Nanobody design against a Bacteroidota TonB C-terminal domain-containing protein

Target sequence: MKNITKTILMSLILFLSISANAQKTPYYNTQEQAIEAAYIAFDNEMNSGELKEWATSKGIKGSYTFDITIGGKKGEVYTVSTIERSEDGEIGHQNSLKNYVKLMRMPFKLPKDRSYKFRYEFKF

Starting nanobody (VHH) sequence: QVQLQESGGGLVQAGGSLRLSCAASGRTSGIATMAWFRQTPGKEREFVAAIALITGVTLYADSVKGRLTISRGNAKNTVSLQMNVLKPDDTAVYYCAARDPNTPGGYSYWGQGTQVTVSS

Predicted starting complex, target first:
């Protein structure tokens, strides 16, 4: 009885979420749009996303600044370059975070013949 | 150099509404994102909401989703925060912040803050 009701409710919530969020994946074709969208995407991950949950589970401390290059129709991260680590940061945490970011995909599409570079500071 | 000016703070009863505004002036070319943070005494600043100025993409803290709405104003580099169904826990100094992608790190510019007080 509870399982049937829970299943129907979860299905309804998933349907509403898909309909609201997946109307279409945005496409950005200027540097300003791409970088702006990237900042919001990383801010979302740091505020309440999977990156924040992963970092909490690893006990990551300190701040880490990277130059990040993105591109392509799949919103790929092409490169992540270390710029700075805070004094309370750890090299092992830096390397783990760098690898995590390298495997991320942006929730938007970009032109396949260009890449966009931006600097982002991860504070834990 | 960018200057941020908040307005619209004040005293309101629980369940009430306020609208905050923030205008950026100075060298505003290159401002990509504007945001609201809030702070109560003895705590670190807490993210509230952000909006990308060109794309209009928004982000909200979980604690405020459905009650607070960030939007762009008609004036360039102006944002507002519509605050509905306010709770005593929303009492804080609200800060406007702006991100310039040409400077390192997070938000580079901050306003002086505006007090929001929600009485029970």
């Amino acid at each position: 009885m509870k399982n049937i009701t829970k299943t129907i409710l979860m299905s309804l919530i998933l349907f509403l979420s898909i309909s609201a969020n997946a109307q279409k994946t945005p496409y950005y074709n200027t540097q300003e749009q791409a970088i702006e969208a990237a900042y919001i995407a990383f801010d979302n991950e740091m505020n309440s996303g999977e990156l924040k949950e992963w970092a909490t589970s690893k006990g990551i401390k300190g701040s880490y600044t990277f130059d990040i290059t993105i591109g392509g129709k799949k919103g790929e991260v092409y490169t992540v370059s270390t710029i700075e680590r805070s004094e309370d940061g750890e090299i092992g945490h830096q390397n783990s975070l760098k690898n995590y970011v390298k495997l991320m995909r942006m929730p938007f599409k970009l032109p396949k013949d260009r890449s966009y570079k931006f600097r982002y500071e991860f504070k834990f | 150099q960018v200057q941020l000016q908040e307005s619209g703070g004040g005293l309101v009863q629980a369940g009430g509404s306020l609208r905050l505004s923030c205008a950026a002036s100075g060298r505003t070319s290159g401002i990509a994102t504007m945001a609201w943070f809030r702070q109560t005494p003895g705590k670190e600043r807490e993210f509230v909401a952000a909006i990308a100025l060109i794309t209009g993409v928004t982000l909200y803290a979980d604690s405020v989703k459905g009650r607070l709405t960030i939007s762009r104003g008609n004036a360039k580099n102006t944002v507002s925060l519509q605050m509905n169904v306010l709770k005593p826990d929303d009492t804080a100094v609200y800060y406007c912040a702006a991100r310039d992608p040409n400077t390192p790190g997070g938000y580079s510019y901050w306003g002086q803050g505006t007090q929001v007080t929600v009485s029970s």

The site centred on a helical stretch of the target from E32 to N47, where Y39 and I40 lay between the acidic E36 and D43. The loop residue Y28 and the strand from R119 to E121 were nearby. Numbering is sequential along each chain and follows no antibody scheme.

In the starting binder, T33 of CDR1 and L59 of CDR2 rested against target I40. Also in CDR2, A52 lay against target E36, while T55 touched Q33 and hydrogen-bonded to E36. From CDR3, R99 leaned on target Y39 and formed a salt bridge with D43. All structures and binding changes here are computed predictions, not experimental observations. Each round mutated the parent, meaning the best design up to that point.

Round 1. V57I+R99G made the modelled interaction much weaker. In the parent, binder V57 of CDR2 only grazed target Y28 and I40, whereas R99 engaged Y39 and D43. The variant could not be placed reliably on the target. Glycine has no side chain to replace arginine's packing or charge, a plausible cause, although the bulkier isoleucine may also have contributed.

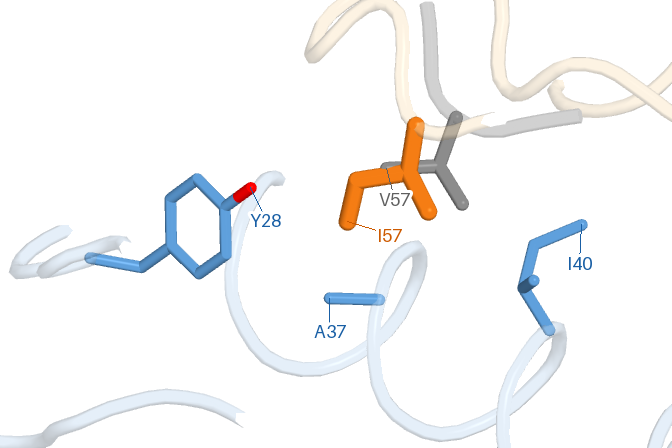
V57I beside target Y28, A37 and I40, with the old side chain in gray, the new one in orange and target residues in blue. Dashes in these pictures mark polar contacts in a single prediction; a bond that most other predictions lack is treated as absent in the text.

Round 2. With R99F alone, predicted affinity fell sharply. No dependable binding pose emerged. Phenylalanine could in principle stack on target Y39, but it cannot pair with the carboxylate of D43, which suggested that packing alone was not enough at this CDR3 position.

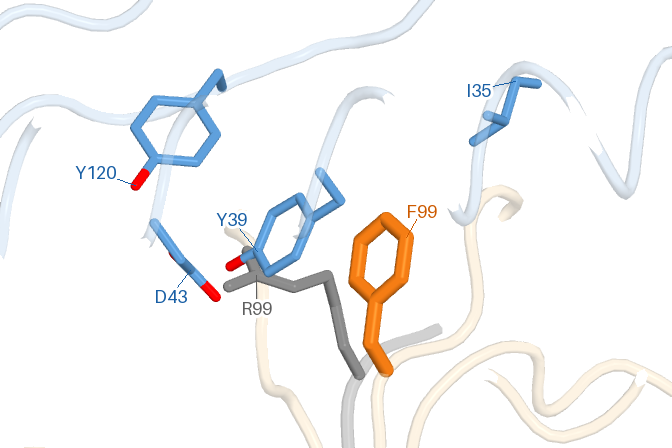
R99F with target I35, Y39, D43 and Y120.

Round 3. L59K, in CDR2, was predicted to diminish binding greatly. The parent's leucine made a hydrophobic contact with target I40, and the variant had no trustworthy pose. Placing a charged amine against a nonpolar side chain means stripping away its water with little in return, which may explain the loss.

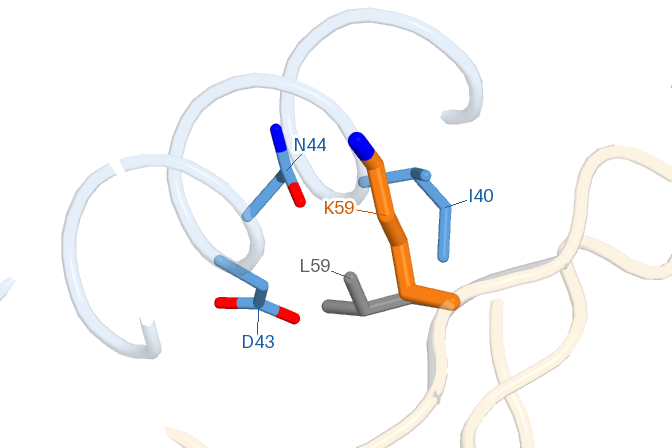
L59K laid onto the parent's pose, near target I40, D43 and N44.

Round 4. The L59P+G106E variant was expected to be a much weaker binder. Its position on the target was uncertain. Proline could have removed the leucine's contact with target I40 and distorted the CDR2 backbone. Binder G106 had no lasting target contact, but replacing a glycine can restrict the shapes open to CDR3, so either mutation might have been responsible.

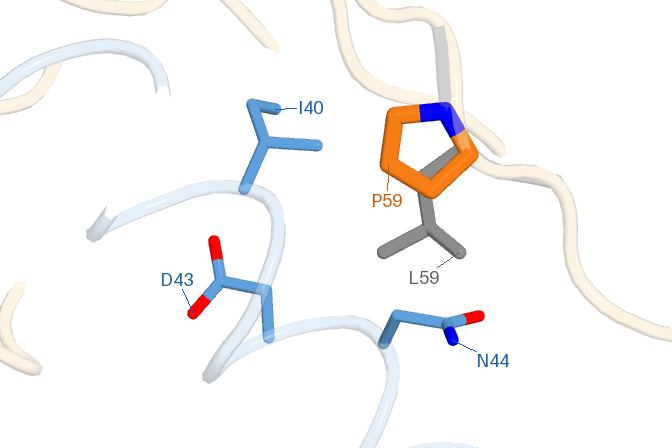
L59P superimposed on the parent's pose, with target I40, D43 and N44.

Round 5. Predicted affinity dropped steeply with A52K+L59K. Binder A52 had sat against target E36, and L59 against I40. Although a lysine near E36 might seem a natural charge partner, no convincing complex formed. There may have been too little room at position 52, but L59K had already caused a large predicted loss by itself, so A52K could not be judged separately.

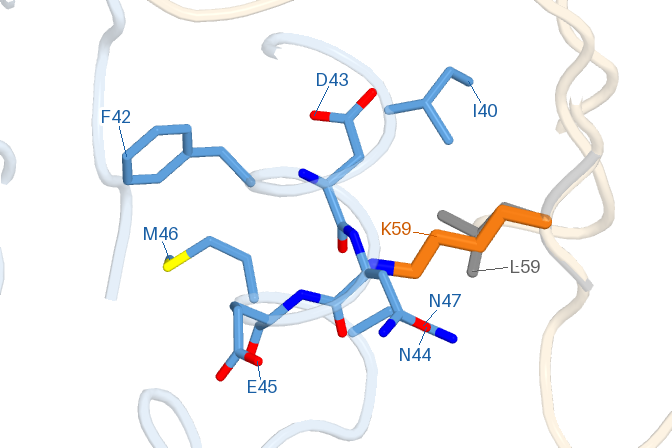
L59K laid onto the parent's pose, alongside target I40 and F42 through N47.

Round 6. R99K weakened the modelled interaction. The positive charge was preserved, yet the variant lacked a reliable pose in which to check the contacts with target Y39 and D43. Arginine's flat guanidinium group can lie against an aromatic ring while donating hydrogen bonds to a carboxylate, and lysine's shorter, amine-tipped side chain probably served that double role less well.

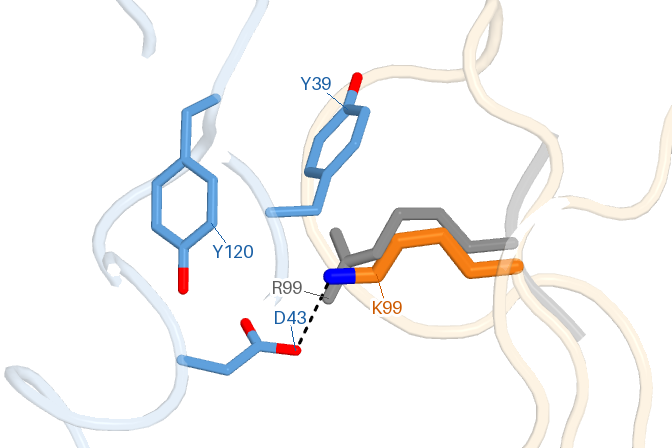
R99K with target Y39, D43 and Y120.

Round 7. V57S was predicted to boost binding greatly, and the variant replaced the starting design as parent. Where valine had only brushed target Y28 and I40, serine settled against I40, and the binder shifted on the target. A smaller, unbranched side chain may have let CDR2 seat itself better on the helix. Being polar did not stop serine from packing against a hydrophobic neighbour.

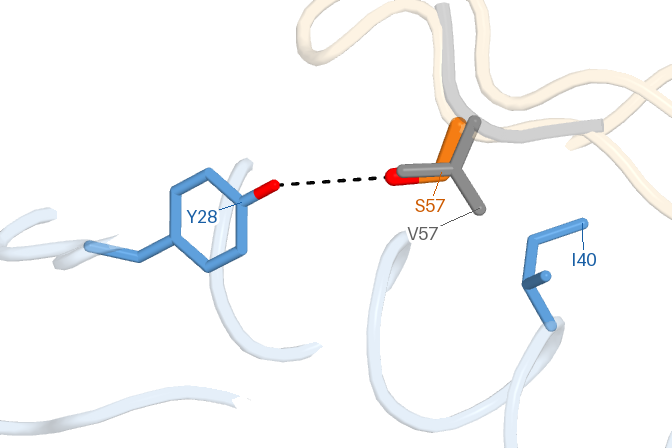
V57S with target Y28 and I40.

Round 8. A52L+R99M left the modelled interaction far weaker than the new parent's. Binder A52 had contacted target E36, and R99 had still held Y39 and D43, but the variant found no well-defined pose. Methionine is long but cannot form a salt bridge, and leucine may have crowded E36. The two effects could not be separated.

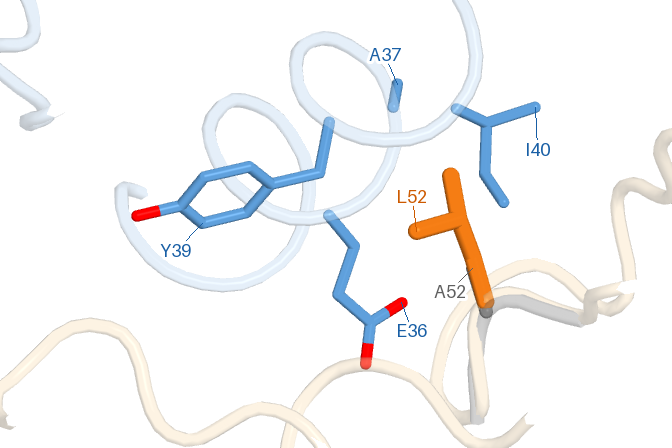
A52L placed on the parent's pose, among target E36, A37, Y39 and I40.

Round 9. With T55I+R99E, predicted affinity fell a long way. In the parent, binder T55 lay against target Y28 and Q33 and shared a backbone hydrogen bond with E36. The variant's contacts were too uncertain to read. Glutamate at binder position 99 would have faced target D43 with a like charge, making repulsion a likely cause and leaving the effect of T55I unknown.

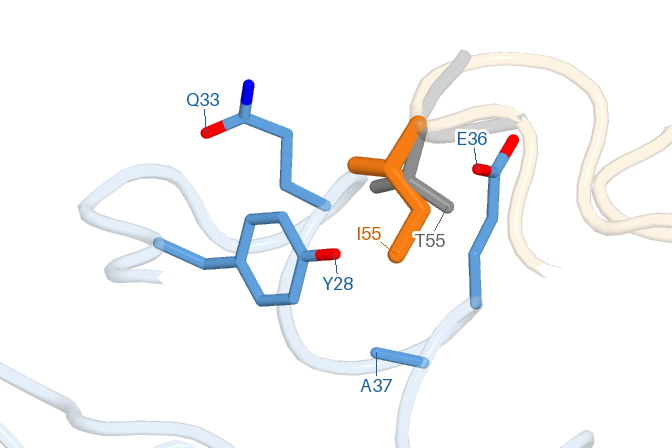
T55I laid onto the parent's pose, with target Y28, Q33, E36 and A37.

Round 10. T55V+G105P strengthened the modelled interaction, and both mutations were carried forward. Valine, similar in shape to threonine but nonpolar, kept the packing with target Y28 and Q33 and the backbone hydrogen bond with E36. In CDR3, G105 had only skimmed the target strand from R119 to E121, whereas proline rested on R119 and E121. Binder Y107 lost a hydrogen bond to target D43. Proline's added surface and rigidity, valine's hydrophobicity, or both may have outweighed that loss.

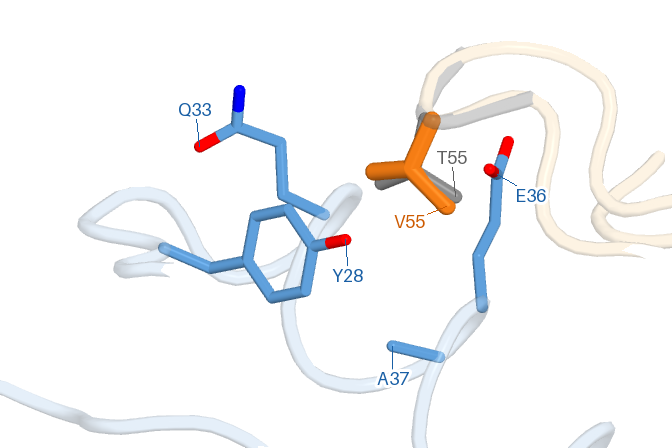
T55V with target Y28, Q33, E36 and A37.

Round 11. V55T+N102D was predicted to diminish binding. The restored threonine kept valine's contacts with target Y28, Q33 and E36 and added a hydrogen bond to E36. Binder position 102, in CDR3, had no persistent target contact before or after. The extra hydrogen bond may not have repaid the cost of removing water from the hydroxyl, although N102D could also have played a part.

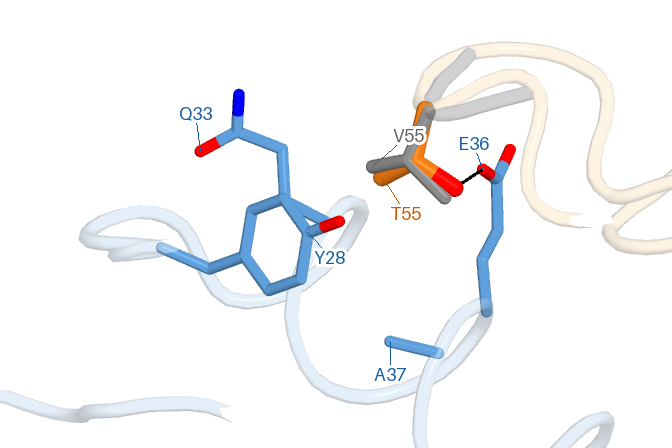
V55T beside target Y28, Q33, E36 and A37.

Round 12. S29D+V55T was expected to give a weaker binder than the parent. Position 29 in CDR1 made no stable target contact as either residue, and T55 again gained a hydrogen bond to target E36. The repeated result pointed towards a preference for valine at binder position 55. It fell short of proof, since each reversion came with a new aspartate on a binder facing an acidic helix.

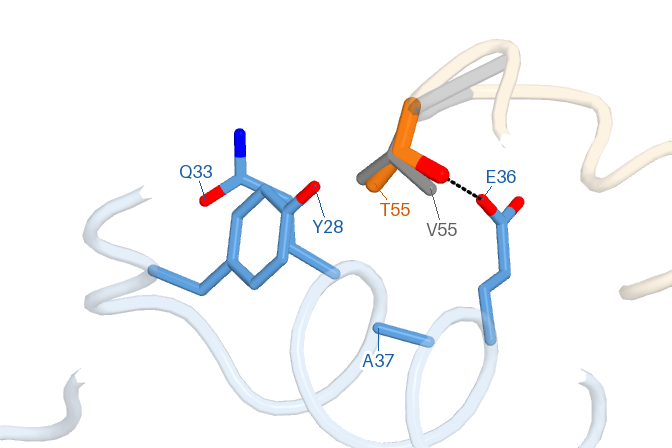
V55T and the surrounding target residues Y28, Q33, E36 and A37.

Round 13. Predicted affinity rose with N102D+P104S, and this variant became the parent. Neither CDR3 position held a steady contact with the target before or after, so direct contacts did not explain the gain. The neighbouring binder residue P105, however, now also reached target Y120. The pair may have adjusted how the loop met the strand, but neither mutation could be credited alone.

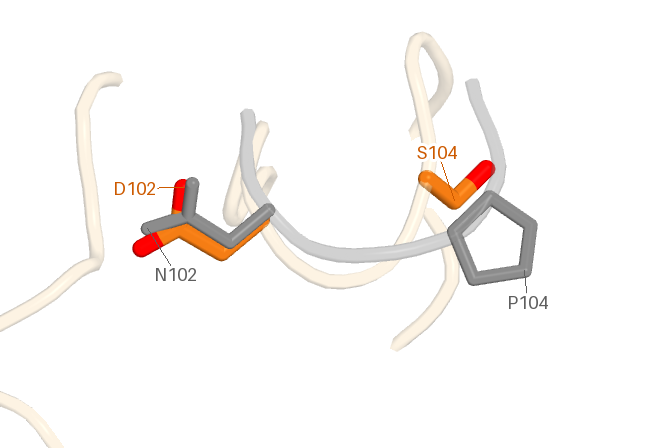
N102D+P104S, with no target residue close enough to be drawn.

Round 14. L53V+L59M left predicted affinity essentially unchanged, and the parent was retained. Binder position 53 in CDR2 kept its backbone hydrogen bond with target E36. L59 by now lay against target D43 and N44, and methionine extended that reach to I40 and N47. Binder Y107 regained its hydrogen bond to target D43, but binder I54 and S57 lost their packing with E32 and I40, respectively. The gains and losses appeared to cancel.

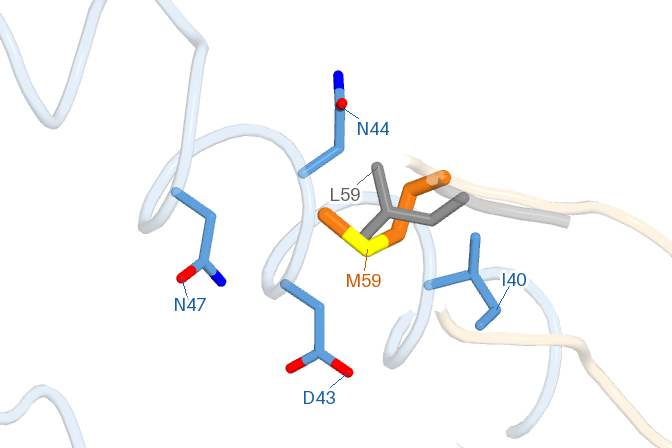
L59M with target I40, D43, N44 and N47.

Round 15. R99K, made on the current parent, caused a large fall in predicted affinity. Lysine still touched target Y39 and formed a salt bridge with D43, so the contacts alone did not account for the drop. Together with round 6, this suggested that arginine's shape and hydrogen-bonding geometry mattered beyond its charge.

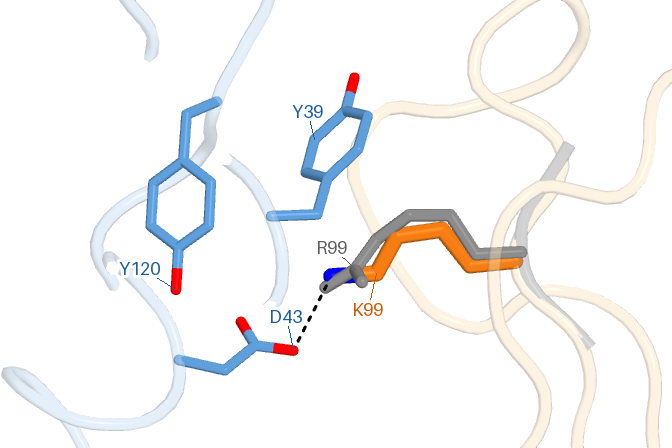
R99K beside target Y39, D43 and Y120.

The best design came from round 13 and carried T55V+V57S+N102D+P104S+G105P. It was expected to be a much stronger binder than the starting nanobody, and its interface was modelled with confidence.

Final sequence: QVQLQESGGGLVQAGGSLRLSCAASGRTSGIATMAWFRQTPGKEREFVAAIALIVGSTLYADSVKGRLTISRGNAKNTVSLQMNVLKPDDTAVYYCAARDPDTSPGYSYWGQGTQVTVSS

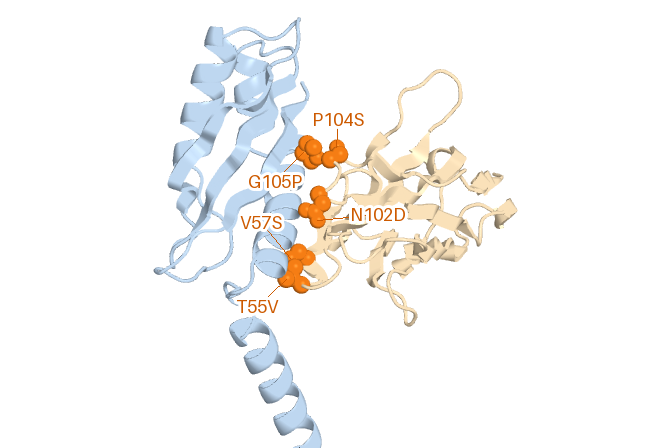
The whole final complex, with the target in pale blue, the binder in pale orange and the side chains that differ from the start as orange spheres.

The predictions favored a binder that laid CDR2 along the target helix and reached the neighbouring strand with CDR3. Binder L53, I54 and V55 made backbone hydrogen bonds with target E36, and A52 packed against the same residue. T33 and S57 met target I40, L59 covered D43 and N44, and framework residues F47 and Y60 engaged N47. In CDR3, R99 and P101 lay against target Y39, R99 paired with D43, and P105 spanned R119 to E121.

The clearest predicted preferences, each supported by single mutations, were for arginine at binder position 99 and for the small serine over valine at 57. Position 59 suited a flexible hydrophobic side chain, either leucine or, apparently, methionine. Valine at 55 with proline at 105, and aspartate at 102 with serine at 104, were favored as pairs and are best kept together. The predictions argued against replacing R99, even with lysine, and against lysine at 59. Proline at 59, glutamate at 106 and larger residues at 52 were also suspect, though each was tried only alongside another mutation.